The target is a PqqD family protein from Bacillota.

Target sequence: MDQNTNPEARNGDRKYRVRPGFVLREIAGEAAIIPVDGQGAFGNAIMAPNQTAAFLWKAFEQPRTIEEVVAAALEQFDAPRDTIRPAVEKFVMESLNLKTFEEVV

Starting antibody Fv, numbered sequentially along each chain: VH: QVQLQQPGAELVQPGTSVRLSCKASGYVFTFYFMHWVKQRPGQGLEWIGEINPENGKTNYNEKFKTKATLTVDKSSSTAYMQLSSLTSEDSAVYYCTRSSLLLATFDYWGQGTLVTVSA VL: DIQMTQSPASLSASVGETVTITCRASGNINNYLAWYQQKQGKSPQLLVYNANILGDGVPSRFSGSESGTQYSLKINSLQPEDFGSYYCQHGYSYPFTFGSGTKLELK

The predicted pose of the binder on its target:
Amino acid sequence: MDQNTNPEARNGDRKYRVRPGFVLREIAGEAAIIPVDGQGAFGNAIMAPNQTAAFLWKAFEQPRTIEEVVAAALEQFDAPRDTIRPAVEKFVMESLNLKTFEEVV
Amino acid sequence: QVQLQQPGAELVQPGTSVRLSCKASGYVFTFYFMHWVKQRPGQGLEWIGEINPENGKTNYNEKFKTKATLTVDKSSSTAYMQLSSLTSEDSAVYYCTRSSLLLATFDYWGQGTLVTVSA
Amino acid sequence: DIQMTQSPASLSASVGETVTITCRASGNINNYLAWYQQKQGKSPQLLVYNANILGDGVPSRFSGSESGTQYSLKINSLQPEDFGSYYCQHGYSYPFTFGSGTKLELK
Repeated sequence: MDQNTNPEARNGDRKYRVRPGFVLREIAGEAAIIPVDGQGAFGNAIMAPNQTAAFLWKAFEQPRTIEEVVAAALEQFDAPRDTIRPAVEKFVMESLNLKTFEEVV
Repeated sequence: QVQLQQPGAELVQPGTSVRLSCKASGYVFTFYFMHWVKQRPGQGLEWIGEINPENGKTNYNEKFKTKATLTVDKSSSTAYMQLSSLTSEDSAVYYCTRSSLLLATFDYWGQGTLVTVSA
Repeated sequence: DIQMTQSPASLSASVGETVTITCRASGNINNYLAWYQQKQGKSPQLLVYNANILGDGVPSRFSGSESGTQYSLKINSLQPEDFGSYYCQHGYSYPFTFGSGTKLELK
């Protein structure tokens, strides 16, 4: 019995988080994402997220759905939902592709 | 839906200044760094600099540090680049482009403004 | 500054051929490398980021790869719309720099 065949509703139940082995730190007033175990393409390199990326990263330090983080971002930023949601979605997709995020089953 | 709108051309005289505009729409302007890139005819691409629209902080390619000044107007979602003391070396197409949230990867580009400096 | 040495400067090929364009970084850039396509009279468009990840909507006939400080863009089975110029760009450290470009022309 599948009363809802909307693929977007099923994607809304999926949770994502920062992979173990990456930490966000503040260095000299600037945010940095540091691989603590040297995995992947980010071996010795430091990613330097902007203020928005740092907010989204922190929101996904615990398993969260995209909708939960969109709600948090709407409280933090004075911007329409139809511009915030694509930004959160793209951030998650890029982070999954960079292997800094994982889906939580 | 993401658009970066630039005027098509500017004809200017040597020794003057010009201010180029880049109007952003379809995304949260303050979330993403704006960058400017120069392309002379038959030559490659040069990164000029970036600006954080949230706070106005800039980083410049040292080659352009005395030539270009980057600013933003948050209320109109518009980025600006002023080019000063124009010479024929400044004749080029100038692009504004947005970087992604985590990387200096330019995912959306304006159509470019052709600046022609003629005596 | 990190320099990107791109080769070849020009390349002639026929529809259906496979071509490879390379960039060598003068120092370690940790895969912070992107590839762009620029068609005649148009602005650049992102093809590949982080050395080997396709941008949104980019056909799977494009692929990026890396070995040390050498990066490659491969285009399988060229289509008519693939002719134009290609640039690599590193985003590892200031200043960000581009390769000199490769003009891909129909033979």

Every structure and every effect on binding described here comes from calculation, not from experiment.

What happens when heavy-chain Leu101 and Leu102 both change to Tyr? These CDR-H3 leucines rest against target Phe91, with Leu101 also touching Thr52 and Leu102 touching Met47. Predicted affinity is about unchanged, and the parent sequence stays. Tyr101 hydrogen-bonds to the target's Ala87 backbone, while Tyr102 reaches Ile33, Trp57 and Leu98 and hydrogen-bonds to Ser95. There seems to be room for rings, though burying their hydroxyls may offset the added packing.

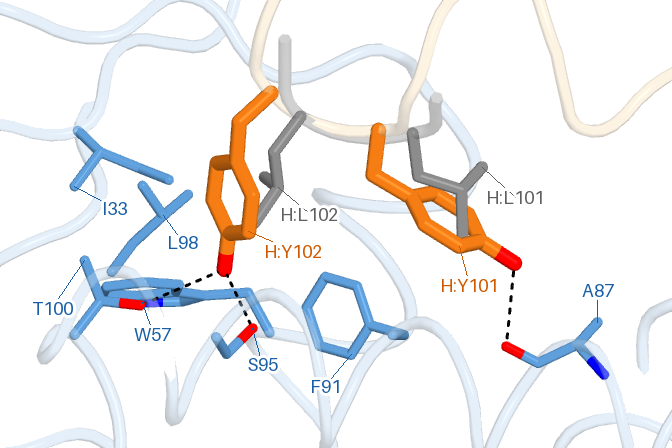
Heavy-chain Leu101 to Tyr and Leu102 to Tyr near target Trp57, Phe91 and Ser95, with old side chains gray, new ones orange and target residues blue. These views use one predicted model apiece and draw its polar contacts as dashes; the text goes by what most predictions agree on, which may be fewer bonds.

What about heavy-chain Val28 to Leu and Leu102 to Thr, with light-chain Asn50 to Ser? On the target, Val28 contacts Ala79 and Thr83, Leu102 contacts Met47 and Phe91, and the asparagine meets Leu98. The calculation strongly disfavors this mutant. No reliable pose emerges, so it is only an inference that small, polar threonine suits the hydrophobic patch poorly.

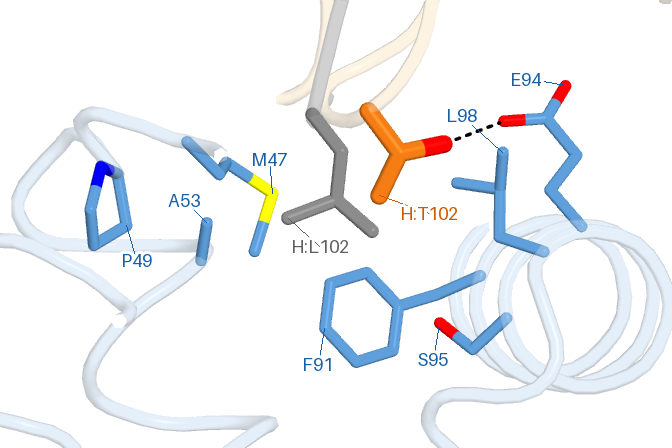
Heavy-chain Leu102 to Thr, with target Met47, Phe91 and Leu98.

How does the binder respond to heavy-chain Ser100 to Asp and light-chain Asn31 to Glu? The serine grazes target Glu94, and the asparagine has no stable partner. Predicted affinity decreases sharply, and the complex cannot be modelled with confidence. Repulsion between Asp100 and target Glu94 is plausible, although either new charge could contribute.

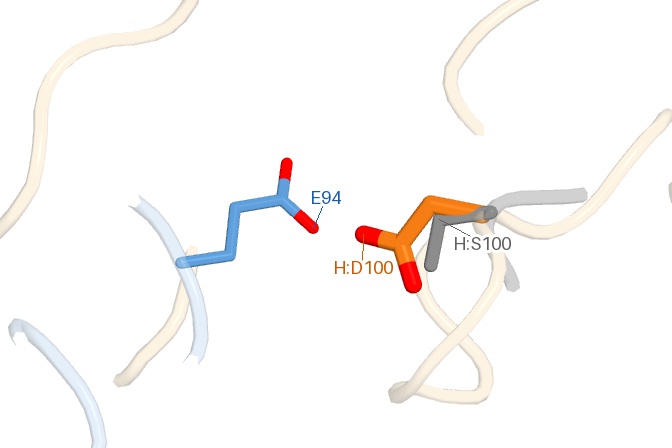
Heavy-chain Ser100 to Asp beside target Glu94.

What follows from heavy-chain Val28 to Ser and light-chain Tyr32 to Asn? The CDR-H1 valine lies against target Ala79 and Thr83, while the tyrosine brushes Ala45, Ile46 and Met47. Predicted affinity increases, and this mutant becomes the parent sequence. Ser28 hydrogen-bonds to target Thr83, Asn32 makes no lasting contact, and heavy-chain Leu102 gains packing against target Leu98. A smaller residue may fit better at either mutated site.

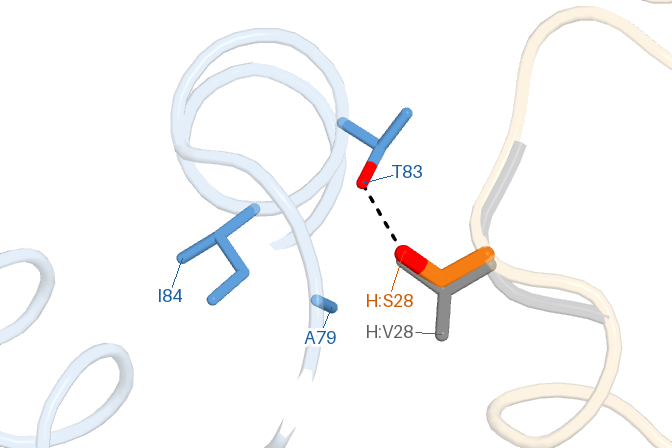
Heavy-chain Val28 to Ser near target Ala79, Thr83 and Ile84.

And if heavy-chain Ser28 goes to Ala, along with heavy-chain Phe33 to His? The serine holds that hydrogen bond to target Thr83, and the phenylalanine leans on target Asn50. The calculation favors the pair, and both are carried forward. Ala28 only skims target Ala79 and Thr83, so the bond appears dispensable. His33 still meets target Asn50, whose amide may prefer a more polar neighbor.

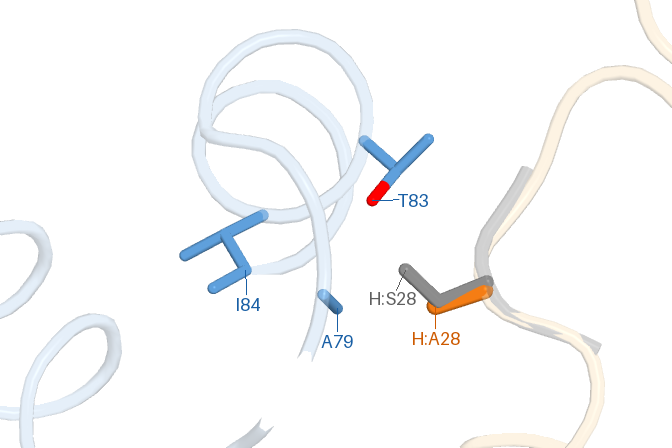
Heavy-chain Ser28 to Ala near target Ala79, Thr83 and Ile84.

What should we expect from heavy-chain Tyr27 to Arg and His33 to Thr, plus light-chain Asp56 to Gln? In this parent sequence, His33 presses against target Asn50, while Tyr27 and Asp56 lightly touch target Thr83 and Lys90, respectively. There is a large decrease in predicted affinity. Arg27 finds target Pro80, but Thr33 scarcely reaches Asn50 and Gln56 has no regular partner. Looser contact with target Asn50 may be part of the cost.

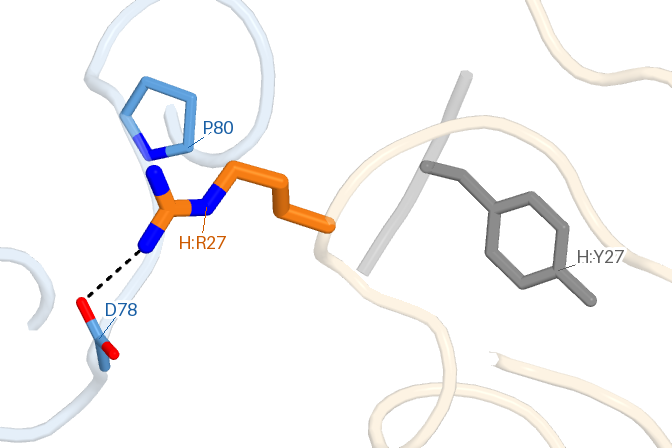
Heavy-chain Tyr27 to Arg near target Asp78 and Pro80, with the old binder laid onto the new pose.

How do heavy-chain Leu101 to Phe and light-chain Ile53 to Phe fare together? The leucine contacts target Thr52 and Phe91, and the CDR-L2 isoleucine contacts Asn97. Predicted affinity decreases. Yet Phe101 adds packing with target Ala53 and Ala87 and uses its backbone to hydrogen-bond to Asn50 and Glu94, while Phe53 retains Asn97. These contacts do not explain the decrease, and neither ring can be blamed alone.

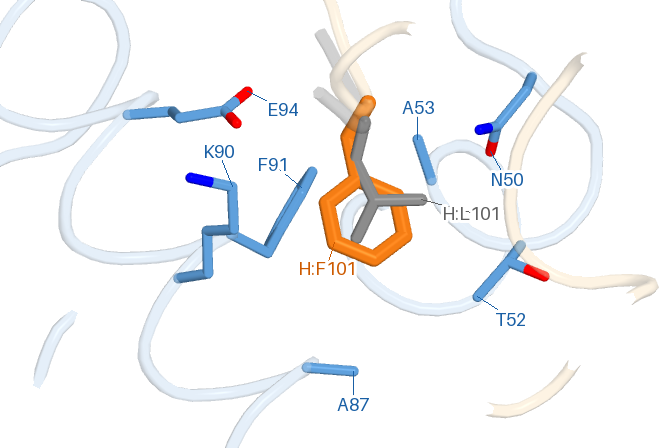
Heavy-chain Leu101 to Phe among target Thr52, Ala53, Ala87 and Phe91.

What if the mutations are heavy-chain Leu102 to Phe and Leu103 to Ile? Both leucines touch target Leu98, and Leu102 now also lies against Phe91 and Ser95. This mutant is heavily disfavored by the calculation. Phe102 extends to target Ile33 and Trp57, but Ile103 disengages, and heavy-chain His33 loses its packing with target Asn50. Neither mutated residue now covers target Leu98, perhaps because branching near the backbone at 103 reshapes the loop.

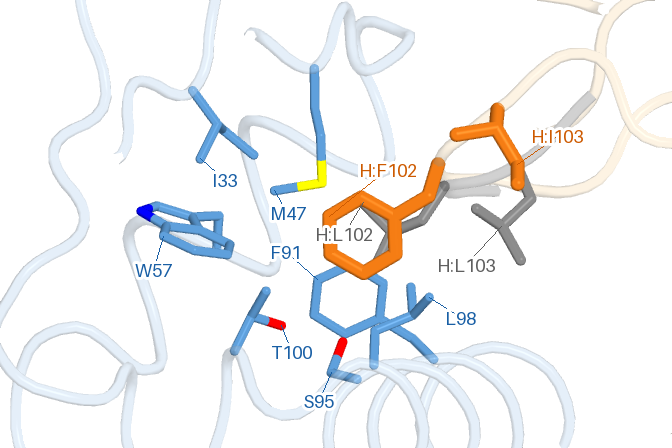
Heavy-chain Leu102 to Phe and Leu103 to Ile, with target Trp57, Phe91 and Leu98.

Where do heavy-chain Thr30 to Ile, Leu101 to Ala and Leu102 to Ala lead? Thr30 grazes target Thr52, while the leucines together cover Thr52, Phe91, Ser95 and Leu98. Predicted affinity decreases greatly, and the binder shifts position. Ile30 meets target Phe77, Ala101 meets Asn50, and Ala102 just reaches Met47. Heavy-chain Phe31 also loses its backbone hydrogen bond to target Asn50. Methyl groups are probably too short to anchor CDR-H3 against target Phe91.

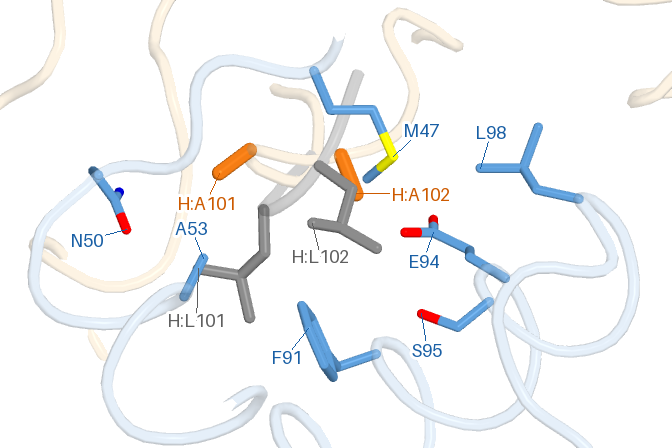
Heavy-chain Leu101 to Ala and Leu102 to Ala, with target Met47, Asn50 and Phe91.

What comes of heavy-chain Tyr27 to Gly and Leu102 to Lys, with light-chain Tyr92 to Leu? The tyrosines brush target Thr83 and Asn44, respectively, and the leucine sits against Phe91, Ser95 and Leu98. The calculation disfavors this by a wide margin. Lys102 keeps those neighbors and hydrogen-bonds to target Ser95 and Thr100. Such bonds may not repay placing a charge in greasy surroundings, though losing the tyrosines could matter too.

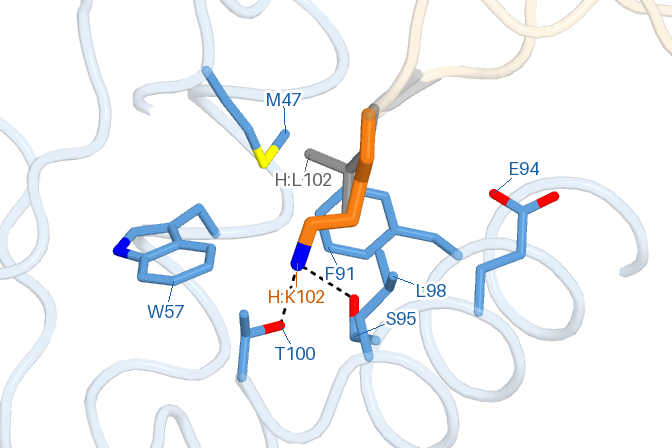
Heavy-chain Leu102 to Lys among target Phe91, Ser95, Leu98 and Thr100.

How about heavy-chain Phe31 to Leu, Leu102 to Val and Leu103 to Phe? Phe31 nestles among target Thr52, Phe77, Ile84 and Ala87, while the leucines cover the patch around Leu98. Predicted affinity decreases. Leu31 keeps target Thr52 and Phe77 but misses Ile84 and Ala87. Val102 and Phe103 both contact target Met47, and the light chain loses its hydrogen bond and packing with Asn97. All three residues remain hydrophobic, which suggests that shape matters as well.

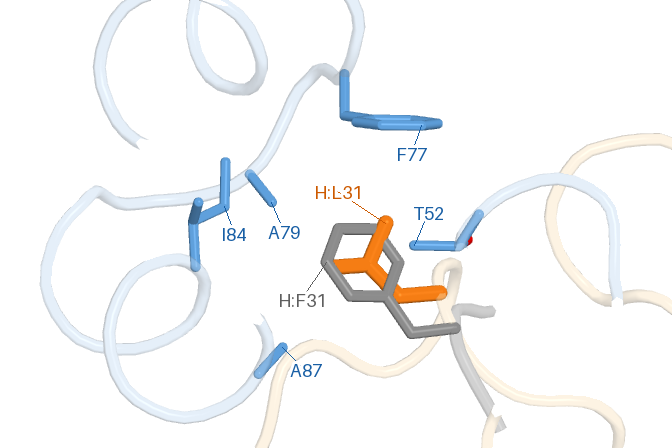
Heavy-chain Phe31 to Leu among target Thr52, Phe77, Ile84 and Ala87.

What is the effect of heavy-chain Tyr32 to Gly and light-chain Tyr92 to Gly? The first makes glancing contact with target Asn50 and Ala87, the second with Asn44. The result is a steep decrease in predicted affinity. Gly32 only skims target Asn50, Gly92 has no stable contact, and the backbone bond from heavy-chain Phe31 to target Asn50 disappears. The rings may support loop shapes that flexible glycine cannot hold.

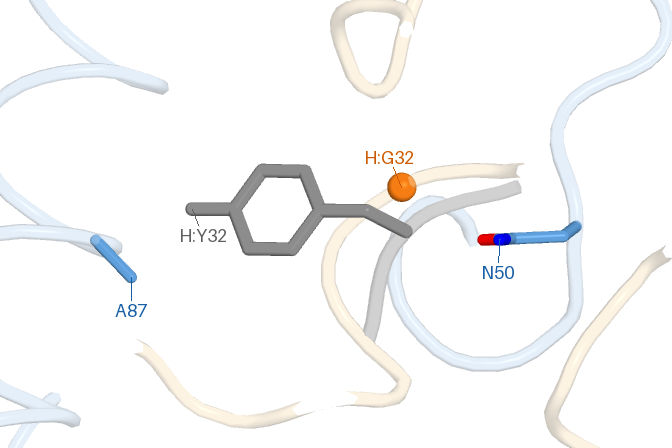
Heavy-chain Tyr32 to Gly near target Asn50 and Ala87.

What do heavy-chain His33 to Gln, Ser100 to Tyr and Leu101 to Phe do together? His33 rests on target Asn50, Ser100 currently hydrogen-bonds to Glu94, and Leu101 touches Thr52 and Phe91. Predicted affinity increases, and all three enter the parent sequence. Gln33 hydrogen-bonds to target Asn50. Both rings lie along target Lys90 and Glu94, with Phe101 also contacting Ala53, Ala87 and Phe91, and heavy-chain Asp107 gains a salt bridge to Lys90. Broader coverage of this helix may help, but Phe101 also appeared in a disfavored mutant, so the credit belongs to the combination.

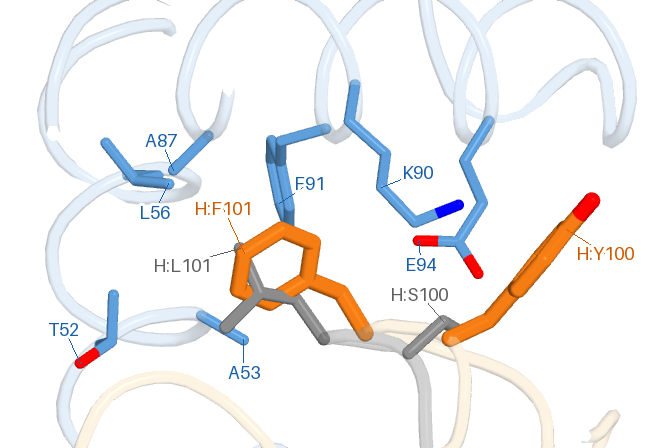
Heavy-chain Ser100 to Tyr and Leu101 to Phe, with target Ala87, Lys90, Phe91 and Glu94.

What happens with heavy-chain Phe31 to Ala and light-chain Tyr49 to Asn? The phenylalanine contacts target Thr52, Phe77, Ile84 and Ala87, and the framework tyrosine hydrogen-bonds to Asn97. The mutant is strongly disfavored, and the calculation yields no trustworthy pose. Presumably the shorter side chains cannot reach their former partners, but their separate costs are unknown.

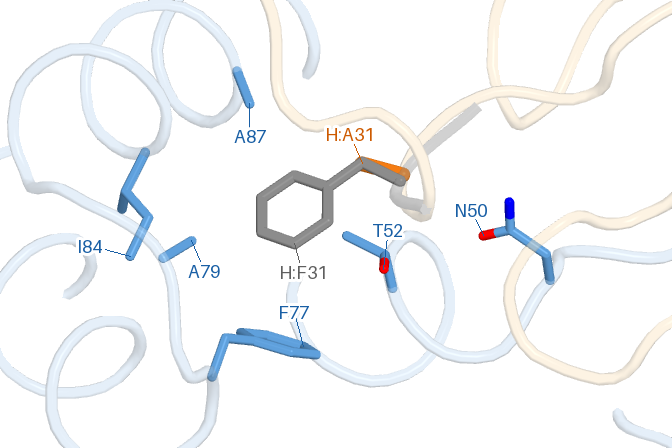
Heavy-chain Phe31 to Ala, laid onto the earlier design's pose, near target Thr52, Phe77 and Ile84.

How would you rank heavy-chain Leu102 to Met with light-chain Ile53 to Tyr? The leucine now touches target Met47, Phe91 and Leu98, and the isoleucine touches Asn97. Predicted affinity holds roughly level, so the parent sequence is kept. Met102 adds target Ile33 and Trp57, and Tyr53 stays against Asn97, but light-chain Asn50 loses its packing with target Leu98. Flexible, nonpolar methionine seems compatible with this patch, and the gains and losses may cancel.

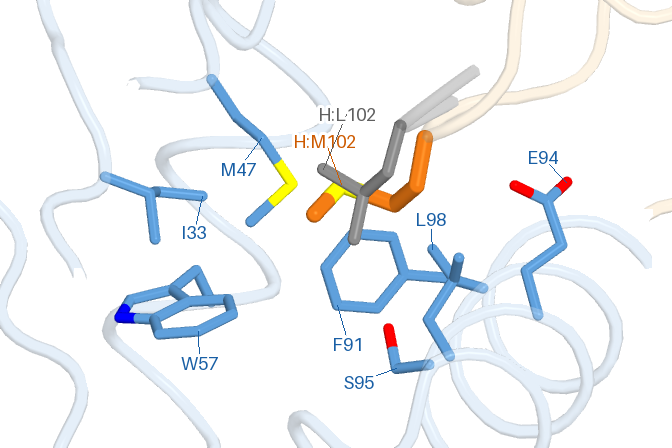
Heavy-chain Leu102 to Met among target Ile33, Met47, Trp57 and Phe91.

What about heavy-chain Asn52 to Asp and Tyr100 to Ser? Asn52, in CDR-H2, hydrogen-bonds to target Gln51, while Tyr100 lies over Lys90 and Glu94. The calculation disfavors the pair. Asp52 merely brushes target Asn50 and Gln51, and Ser100 hardly reaches Glu94. The lost hydrogen bond, the lost ring packing or both could be responsible.

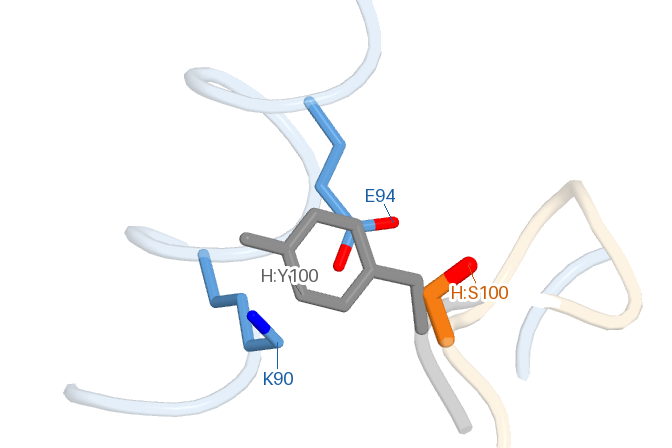
Heavy-chain Tyr100 to Ser beside target Lys90 and Glu94.

How do heavy-chain Phe31 to Gly and light-chain Tyr92 to Val compare with the parent sequence? Phe31 occupies the target's Thr52, Phe77, Ile84 and Ala87 cluster, and Tyr92 grazes Ala45. Predicted affinity decreases by a large amount. Gly31 preserves the backbone bond to target Asn50 but none of the packing, Val92 has no lasting contact, and heavy-chain Gln33 loses its own bond to Asn50. Backbone contact alone is probably a poor substitute for the ring.

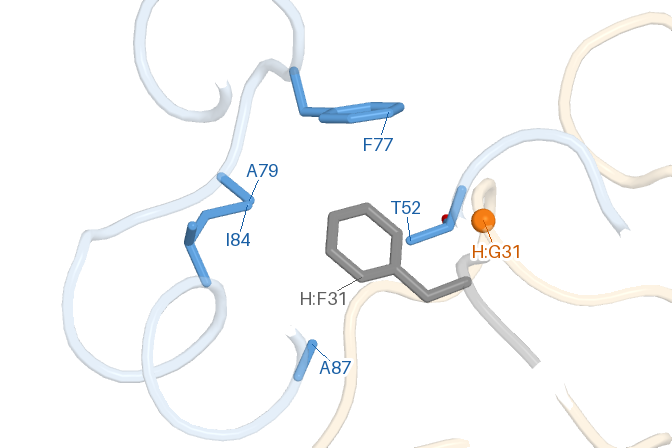
Heavy-chain Phe31 to Gly among target Thr52, Phe77, Ile84 and Ala87.

The best design overall carries heavy-chain Val28 to Ala, Phe33 to Gln, Ser100 to Tyr and Leu101 to Phe, with light-chain Tyr32 to Asn. The calculation favors it far above the starting antibody and models its interface with confidence.

Final sequence: VH: QVQLQQPGAELVQPGTSVRLSCKASGYAFTFYQMHWVKQRPGQGLEWIGEINPENGKTNYNEKFKTKATLTVDKSSSTAYMQLSSLTSEDSAVYYCTRSYFLLATFDYWGQGTLVTVSA VL: DIQMTQSPASLSASVGETVTITCRASGNINNNLAWYQQKQGKSPQLLVYNANILGDGVPSRFSGSESGTQYSLKINSLQPEDFGSYYCQHGYSYPFTFGSGTKLELK

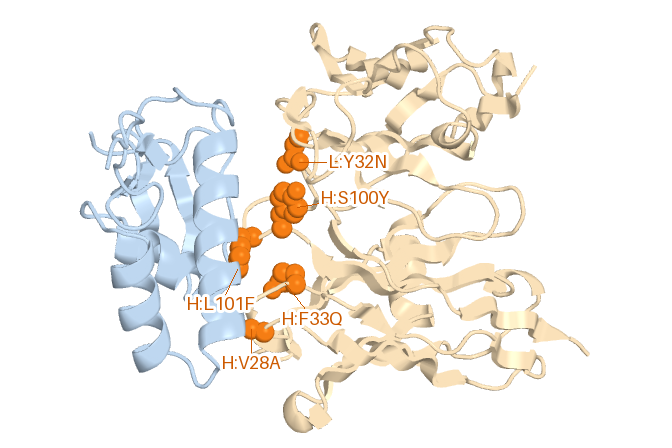
The whole final complex, with the target pale blue, the binder pale orange and side chains that differ from the start as orange spheres.

So what does this target want from a binder? The predictions favor hydrophobic coverage of the helix around target Phe91 and the surfaces beside it. On the heavy chain, that means Phe31 against target Phe77 and Ile84, aromatic rings at 100 and 101 along Lys90 and Glu94, and leucines at 102 and 103 over Leu98. Met or Tyr at 102 appears tolerated in the combinations tried, without clear gain.

Around that core, the favored design has a small residue at heavy-chain 28 and well-matched polar partners. Heavy-chain Gln33 and Asn52 hydrogen-bond to target Asn50 and Gln51, light-chain Tyr49 bonds to target Asn97, and heavy-chain Lys57 and Asp107 form salt bridges with target Glu30 and Lys90.

The predictions argue against shrinking heavy-chain Phe31, putting small or charged residues at heavy-chain 102, placing an acid beside target Glu94, or replacing loop tyrosines with glycine. Because every mutant combines mutations, each of these preferences is an inference, and extra contacts alone do not guarantee higher predicted affinity.